# Side-chain edits in an antibody Fv designed against a DUF1801 protein

The target is a DUF1801 domain-containing protein from Bacteroidota.

Target sequence: MLRVEERIMVDVLRQIIAGNIPNTFKEKISYNVPLFYGRKGLCIIWPSTVPRGGIKKEVLLGFWYGNKLKDVDHHLTHGTNKQIFYKIFYTPEEIDEKAIVKLLKEAVSLDNAAR

Starting Fv, with heavy (HC) and light (LC) chains each numbered sequentially: VH: EVQLVESGGGLVQPGGSLRLSCAASGFTSNIYVINWVRQAPGKGLEWVGEILNMDPFITTHYAESVKGRFTISRDDSKNSLYLQMNSLKTEDTAVYYCARLAENVKPDGGSTYSLDPWGQGTTVTVSS VL: DIVMTQTPLSLSVTPGQPASISCKSSQSLLHSNGNTYFNWVLQKPGQSPQRLIYEVSNRASGVPDRFSGSGSGTDFTLKISRVEAEDVGVYYCMQTLDDITFGQGTKLEIK

Here is the predicted structure of the unmutated complex.
């Protein structure tokens, strides 16, 4: 499916996410892109080599409502996007599990509060 | 059932602008991909571009022949997509279709793609 | 861009006779995920294009079993075992691996 490095990064990110979200959250693959959602969108893993991908040699992790996360250590960026904030990984070594888990807990809390 | 209806076609002079609409209905998901495809008189099909909507994550891609001149966008308050065409040339004369990128989902979660459905098309004529 | 080359560009067939259309891509349409991103599209006279065959060989809903698709990698074939009057139109091959591209089209007519 993906280049070896991208496959490793995707698998690691999926494992981190799956291990840190409640059972009420689901993973869905749409257009070959993994999405995670509860009541609303949670986050997305965009590998650059999916069919029709466009991004080269990188994996993007995006949070649907990244603009509402505190992200006190400023791990996410957003370019011109006002809502989705994201992090781009070029190698598996760049993946900081502790940082991602912290952001996931914020995102899960935000989804629950929207009830 | 997904349905697509194009509108906004007409006669325009070279260098002019025109905006086409694709009215979409029947989506069961807020995730969809819509393509614009055109057909010049007596010619074959030519892909123009696409909009990937994973609300609020949106991306667009364009054929090289229209890049910089055409822009695909979405109306937040309506189920409509737009193709803004600027700096029009006579070679842009065509019937313009919008079409959904449909998924054939496999048991392992991956998918293949086709175009279904297609709209009825709207005609753009660029002539002096 | 992936170039799609169809042969023939025009085909005139006596009703009840078979037809065959070839399409070659400038690069393999097999993705590393094991799937092939190749389709056939039909445009009947005066109508919008419609999906005919997806993923090389799967008939779209309502497409008669006299239509069959085959091929792999870069070489693909559409066959009609017994052409009928309703089959007239222009047949396009189409790849969806990357930015979508179409073959030139094959106009099928009845003698």

All structures and binding outcomes described here are computational predictions, not measurements.

## HC Asp55Tyr and HC Tyr113Met

The first variant, HC Asp55Tyr with HC Tyr113Met, is predicted to be deleterious relative to the starting design, which serves as the baseline. HC Asp55, in CDR-H2, originally makes a backbone hydrogen bond to target Trp64. HC Tyr113, in CDR-H3, lies against target Tyr31, Pro51 and Arg52 and hydrogen-bonds to Asn32 and the Tyr31 backbone. Methionine has neither ring nor hydroxyl, which may account for the decline, but the variant cannot be placed reliably on the target.

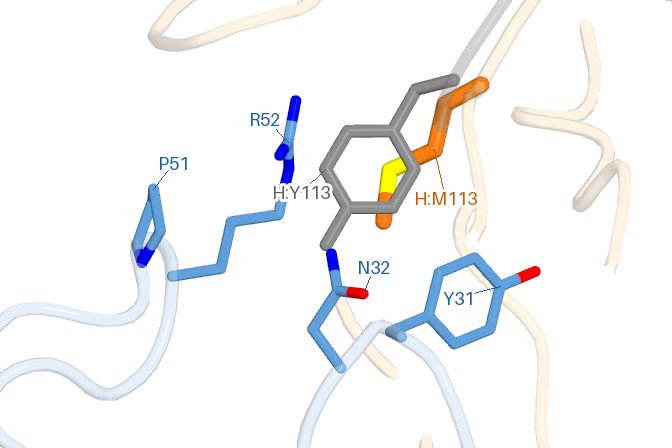
HC Tyr113Met, with the old side chain in gray, the new one in orange, and target Tyr31, Asn32, Pro51 and Arg52 in blue. Here and below, any dashes link polar atoms that lie close in one sampled model; the text follows the consensus of the predictions, so the two can differ.

## HC Glu103Leu and LC Ser32Met

Combining HC Glu103Leu with LC Ser32Met is predicted to be strongly deleterious. In the baseline, HC Glu103 of CDR-H3 rests on target Ser30 and Tyr31 and hydrogen-bonds to the Tyr31 backbone, while LC Ser32 of CDR-L1 hydrogen-bonds to target Met1. Hydrophobic replacements would presumably forfeit the side-chain hydrogen bonds, although the modelled complex is too uncertain to show this.

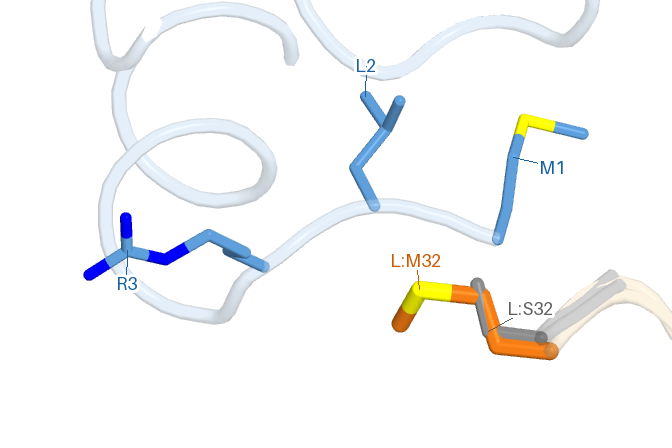
LC Ser32Met, laid onto the baseline pose, with target Met1, Leu2 and Arg3.

## HC Phe57Tyr and HC Leu101Tyr

A strongly deleterious effect is predicted for HC Phe57Tyr with HC Leu101Tyr. Before the edits, HC Phe57 of CDR-H2 sits against target Trp46 and Ile84, and HC Leu101 of CDR-H3 contacts target Tyr31 and Arg52, with a backbone hydrogen bond to Tyr31. One edit brings a hydroxyl to a nonpolar surface and the other adds bulk. Either could disturb the fit, but no dependable pose is available to distinguish them.

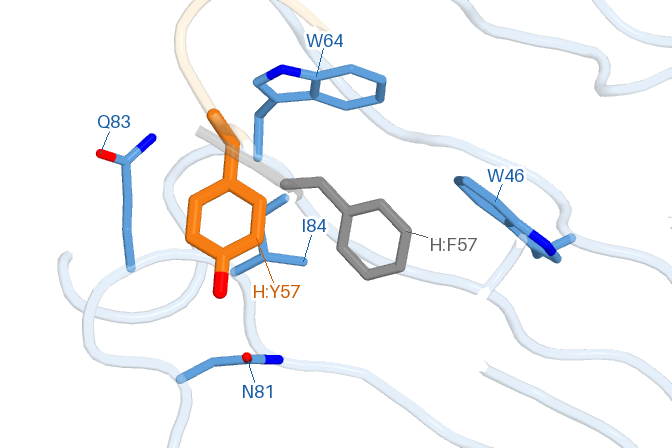
HC Phe57Tyr with target Trp46, Trp64, Asn81, Gln83 and Ile84.

## HC Glu103Arg and LC Ser32Asp

The variant carrying HC Glu103Arg and LC Ser32Asp is predicted to be strongly deleterious. Arginine reverses the charge beside target Ser30 and Tyr31 and cannot accept a backbone hydrogen bond as glutamate does. Aspartate puts a charge where neutral serine meets target Met1. The new contacts are unresolved, but both replacements of HC Glu103 remove an acceptor, a possible common cause.

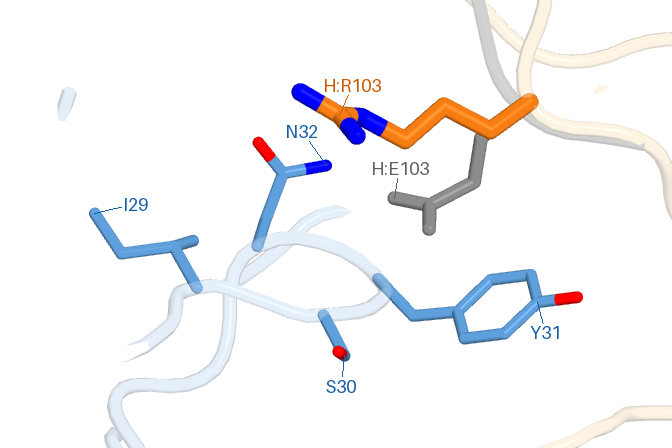
HC Glu103Arg, laid onto the baseline pose, with target Ile29, Ser30, Tyr31 and Asn32.

## HC Tyr113Ile and LC Thr96Tyr

Together, HC Tyr113Ile and LC Thr96Tyr are predicted to be strongly deleterious. Isoleucine cannot reproduce the tyrosine's hydrogen bonds to target Tyr31 and Asn32. LC Thr96, in CDR-L3, only grazes target Arg52, and a large ring there might crowd the site. With no reliable pose for the variant, both explanations remain conjecture, and the starting design is still the baseline.

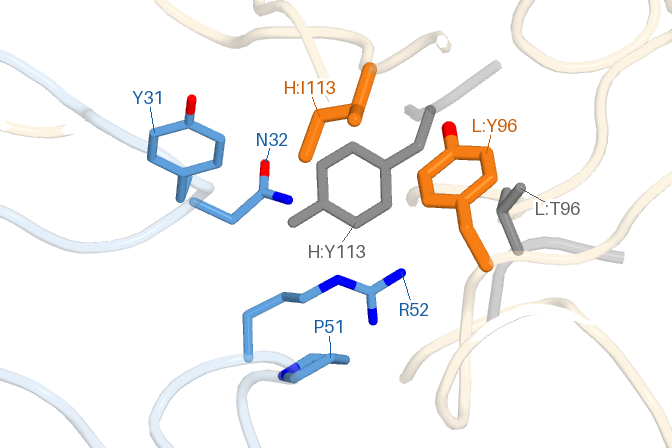
HC Tyr113Ile and LC Thr96Tyr with target Tyr31, Asn32, Pro51 and Arg52.

## HC Glu50Asp and LC Asp98Ala

Pairing HC Glu50Asp with LC Asp98Ala is predicted to be beneficial, and this variant becomes the baseline. The shorter acid at HC position 50, in CDR-H2, preserves the salt bridge to target Arg52. In CDR-L3, LC position 98 loses its backbone hydrogen bond to the same arginine and keeps only a marginal contact. Aspartate may hold the salt bridge with less side-chain freedom to give up, but the contacts alone do not explain the gain.

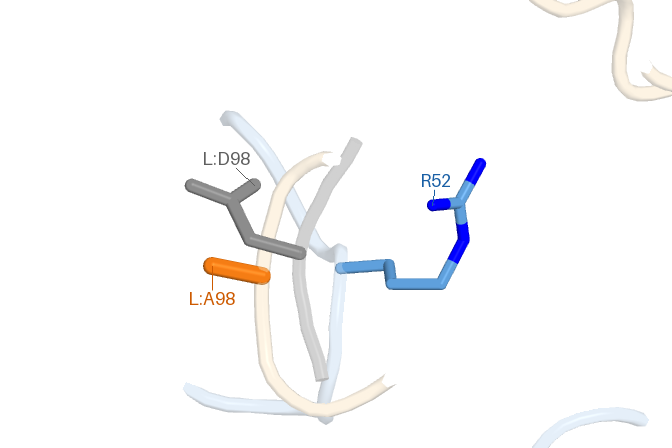
LC Asp98Ala beside target Arg52.

## HC Pro56Gly and LC Ala98Asp

HC Pro56Gly, accompanied by the reversion LC Ala98Asp, is predicted to be beneficial, and both edits are carried forward. Neither site engages the target closely. HC Pro56 brushes target Gln83 and the glycine brushes Asn81 and Ile84, while LC position 98 stays at the edge of target Arg52 and now also approaches Lys56.

The clearer changes are in the flanking CDR-H2 residues. HC Asp55 gains a hydrogen bond to target Tyr37 and packing against Trp64, and HC Phe57 reaches target Leu60. Glycine's flexibility plausibly lets its neighbours settle, although its effect is not separated from that of the reversion.

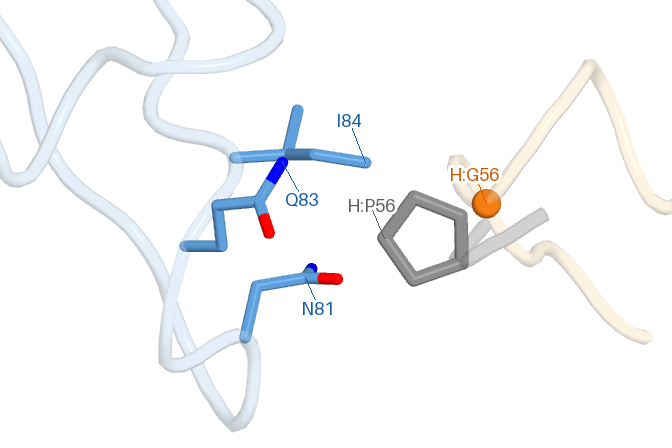
HC Pro56Gly with target Asn81, Gln83 and Ile84.

## HC Gly56Phe and HC Gly109Ala

Introducing HC Gly56Phe and HC Gly109Ala is predicted to be deleterious. Where glycine hardly meets the target, phenylalanine contacts Leu35, Tyr37, Gly41, Cys43, Ile44 and Trp64. However, HC Asp55 loses its backbone hydrogen bond to target Trp64, and LC Ile100 leaves target Arg52. In CDR-H3, HC position 109 gives up a faint contact with target Ile29. The added packing may come at the expense of a favorable loop conformation.

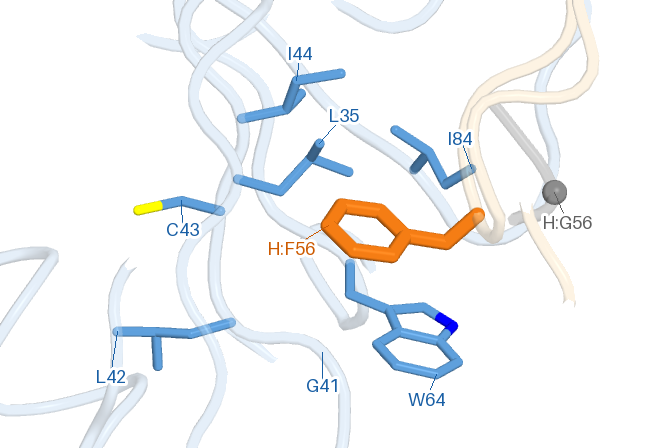
HC Gly56Phe with target Leu35, Gly41, Cys43, Ile44 and Trp64 among the surrounding residues.

## HC Phe57Tyr and LC Tyr37Leu

For HC Phe57Tyr with LC Tyr37Leu, the predicted effect is strongly deleterious. The baseline phenylalanine nestles among target Ile44, Leu60, Ile84 and Tyr86, whereas tyrosine lies against Trp46 and Ile84 and hydrogen-bonds to the Gly53 backbone. In CDR-L1, leucine fails to keep the contact of LC Tyr37 with target Pro51. HC Asn35 also loses its hydrogen bond to target Arg52. Both variants containing HC Phe57Tyr fare badly, suggesting that this hydrophobic patch disfavors a hydroxyl, though each carries a second edit.

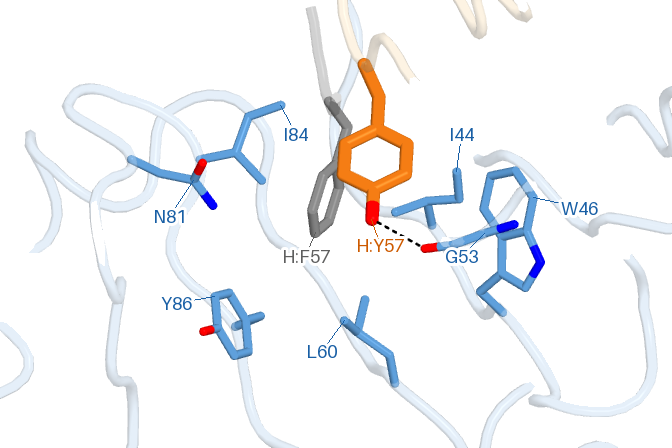
HC Phe57Tyr with target Ile44, Trp46, Gly53, Leu60, Asn81, Ile84 and Tyr86.

## HC Leu52Met and LC Asp99Glu

The combination of HC Leu52Met and LC Asp99Glu is predicted to be beneficial and becomes the baseline. In CDR-H2, methionine retains leucine's contact with target Trp46 and extends to Tyr31. In CDR-L3, LC Asp99 forms a salt bridge with target Lys56, whereas the glutamate merely skims Arg52. A flexible, sulfur-containing side chain suits aromatic surfaces and may outweigh the lost salt bridge, but the gain can be assigned only to the pair.

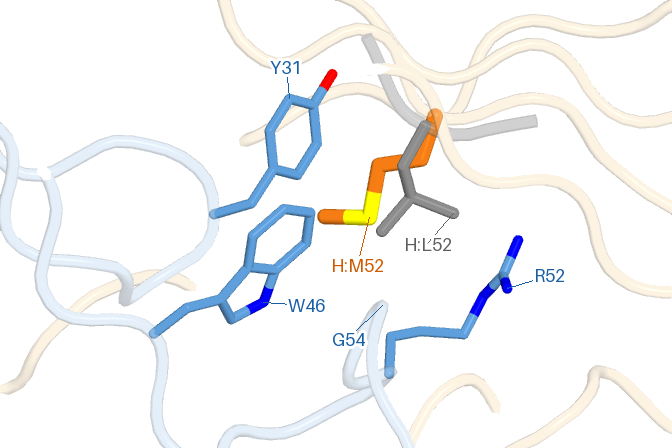
HC Leu52Met with target Tyr31, Trp46, Arg52 and Gly54.

## HC Ile31Ala and HC Asp50Ser

HC Ile31Ala together with HC Asp50Ser is predicted to be strongly deleterious. In CDR-H1, isoleucine covers target Ser30 and Tyr31, which alanine scarcely reaches. Serine at HC position 50 cannot form the salt bridge to target Arg52, and the hydrogen bond from HC Asn35 to that arginine also disappears. Lost packing and lost charge pairing may both contribute.

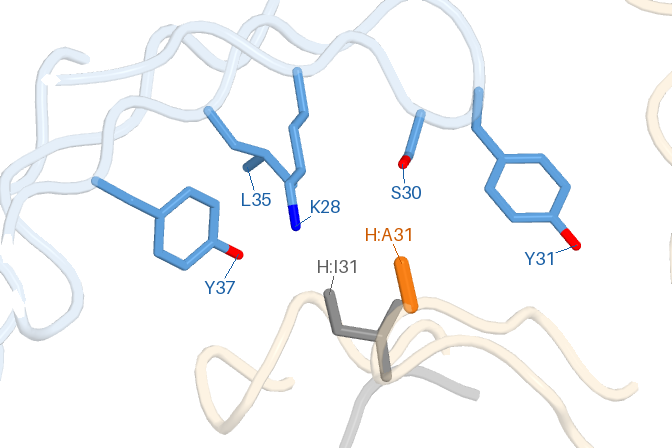
HC Ile31Ala with target Lys28, Ser30, Tyr31, Leu35 and Tyr37.

## HC Gly56Lys and HC Tyr113Arg

The edits HC Gly56Lys and HC Tyr113Arg are predicted to be strongly deleterious. Lysine, like glycine, only grazes target Ile84. Arginine replaces the tyrosine's packing and hydrogen bonds with glancing contacts to target Tyr31 and Asn32. The Fv shifts on the target, and target Arg52 loses its bonds to HC Asp50 and HC Asn35. A new positive charge near Arg52 may compound the loss of the ring.

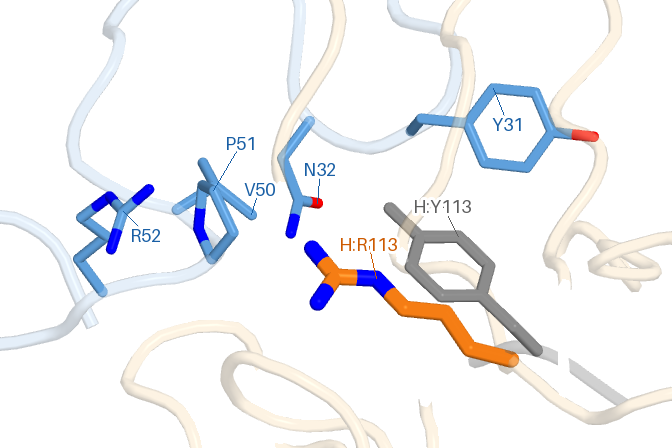
HC Tyr113Arg with target Tyr31, Asn32, Val50, Pro51 and Arg52.

## HC Met54Trp and LC Thr96Glu

A variant with HC Met54Trp and LC Thr96Glu is predicted to be strongly deleterious. HC Met54, in CDR-H2, fits against target Ser30, Val33, Leu35 and Trp46. Tryptophan keeps Val33 but otherwise moves to Tyr31, Ile44 and Pro51, and neighbouring HC Asp55 no longer packs against target Trp64. LC Glu96 makes no stable contact, despite a charge complementary to target Arg52, which threonine lightly touches. The rigid indole may be a poorer match for this surface than methionine.

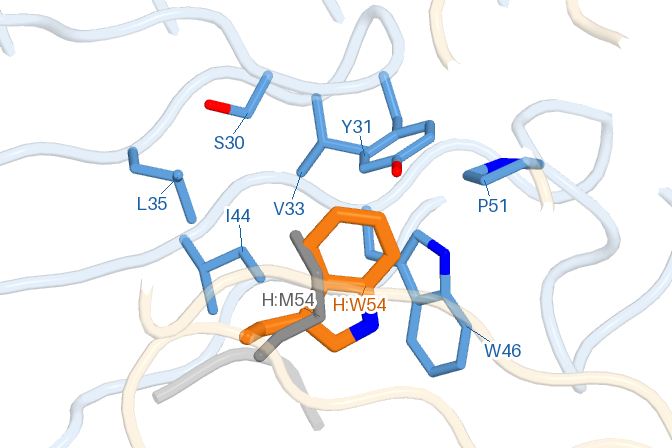
HC Met54Trp with target Ser30, Tyr31, Val33, Leu35, Ile44, Trp46 and Pro51.

## HC Asp50Glu and HC Tyr113Gln

The reversion HC Asp50Glu, combined with HC Tyr113Gln, is predicted to be deleterious. The salt bridge to target Arg52 survives, although the hydrogen bond from HC Asn35 does not. Glutamine still rests on target Tyr31 but lacks the tyrosine's hydrogen bonds and its packing against Pro51 and Arg52. Polarity alone appears insufficient at HC position 113, though the longer acid may share responsibility.

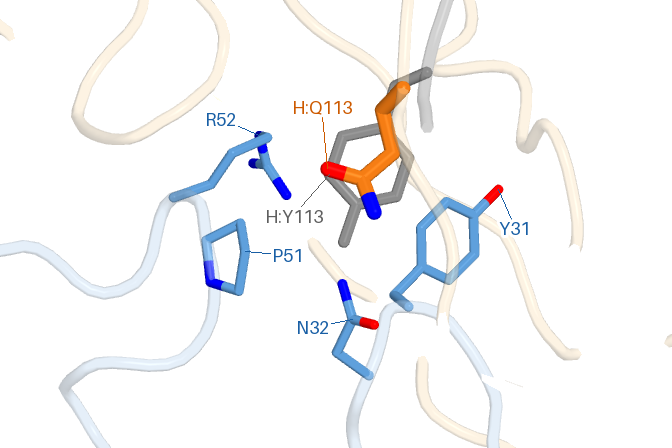
HC Tyr113Gln with target Tyr31, Asn32, Pro51 and Arg52.

## LC Asn33Gly and LC Tyr37Phe

In CDR-L1, LC Asn33Gly with LC Tyr37Phe is predicted to be deleterious. Glycine loses the asparagine's light contacts with target Asn32 and Pro51. Phenylalanine, despite retaining the ring, no longer sits steadily against Pro51. The hydroxyl may help position this side chain, which would also fit the loss of contact seen with leucine.

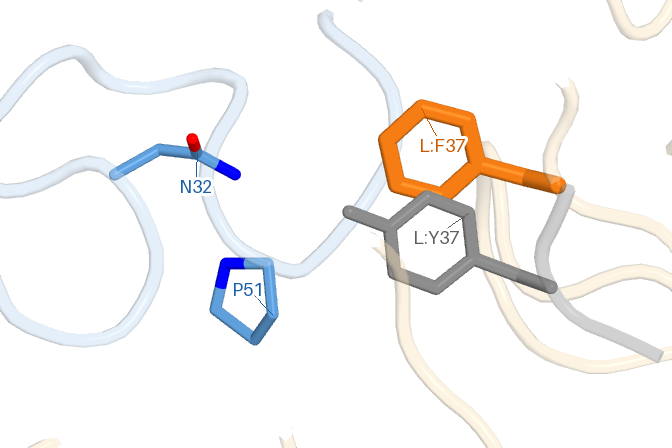
LC Tyr37Phe with target Asn32 and Pro51.

## HC Glu50Asp, HC Leu52Met, HC Pro56Gly and LC Asp99Glu

The best design overall carries these four edits, which together are predicted to be strongly beneficial relative to the start. Its interface is modelled with confidence.

Final Fv: VH: EVQLVESGGGLVQPGGSLRLSCAASGFTSNIYVINWVRQAPGKGLEWVGDIMNMDGFITTHYAESVKGRFTISRDDSKNSLYLQMNSLKTEDTAVYYCARLAENVKPDGGSTYSLDPWGQGTTVTVSS VL: DIVMTQTPLSLSVTPGQPASISCKSSQSLLHSNGNTYFNWVLQKPGQSPQRLIYEVSNRASGVPDRFSGSGSGTDFTLKISRVEAEDVGVYYCMQTLDEITFGQGTKLEIK

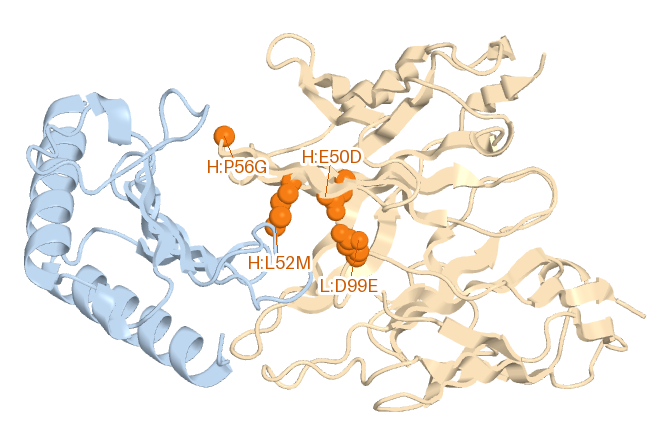
The final complex, with the target in pale blue, the Fv in pale orange, and side chains that differ from the start as orange spheres.

## What the target wants from a binder

Because the edits come in pairs, preferences at individual positions are inferences. Around the target's Tyr31–Asn32 and Pro51–Arg52 loops, the predictions favor tyrosine at HC position 113, which spans both, and an acid at HC position 50, preferably aspartate, to pair with Arg52. Support comes from hydrophobic HC Ile31 and HC Leu101 and the acceptor HC Glu103 at target Tyr31, and from LC Tyr37 at target Pro51.

On the strands around target Trp46, the predictions favor adaptable nonpolar side chains, with methionine at HC positions 52 and 54, alongside phenylalanine at 57. Glycine at HC position 56 appears to let HC Asp55 engage target Tyr37 and Trp64.

They disfavor variants that replace HC Tyr113 or LC Tyr37, remove the acid at HC position 50 or 103, add bulk at HC position 54, 56 or 101, or add a hydroxyl at HC position 57. New packing is not expected to help when it displaces the contacts that already hold the Fv in place.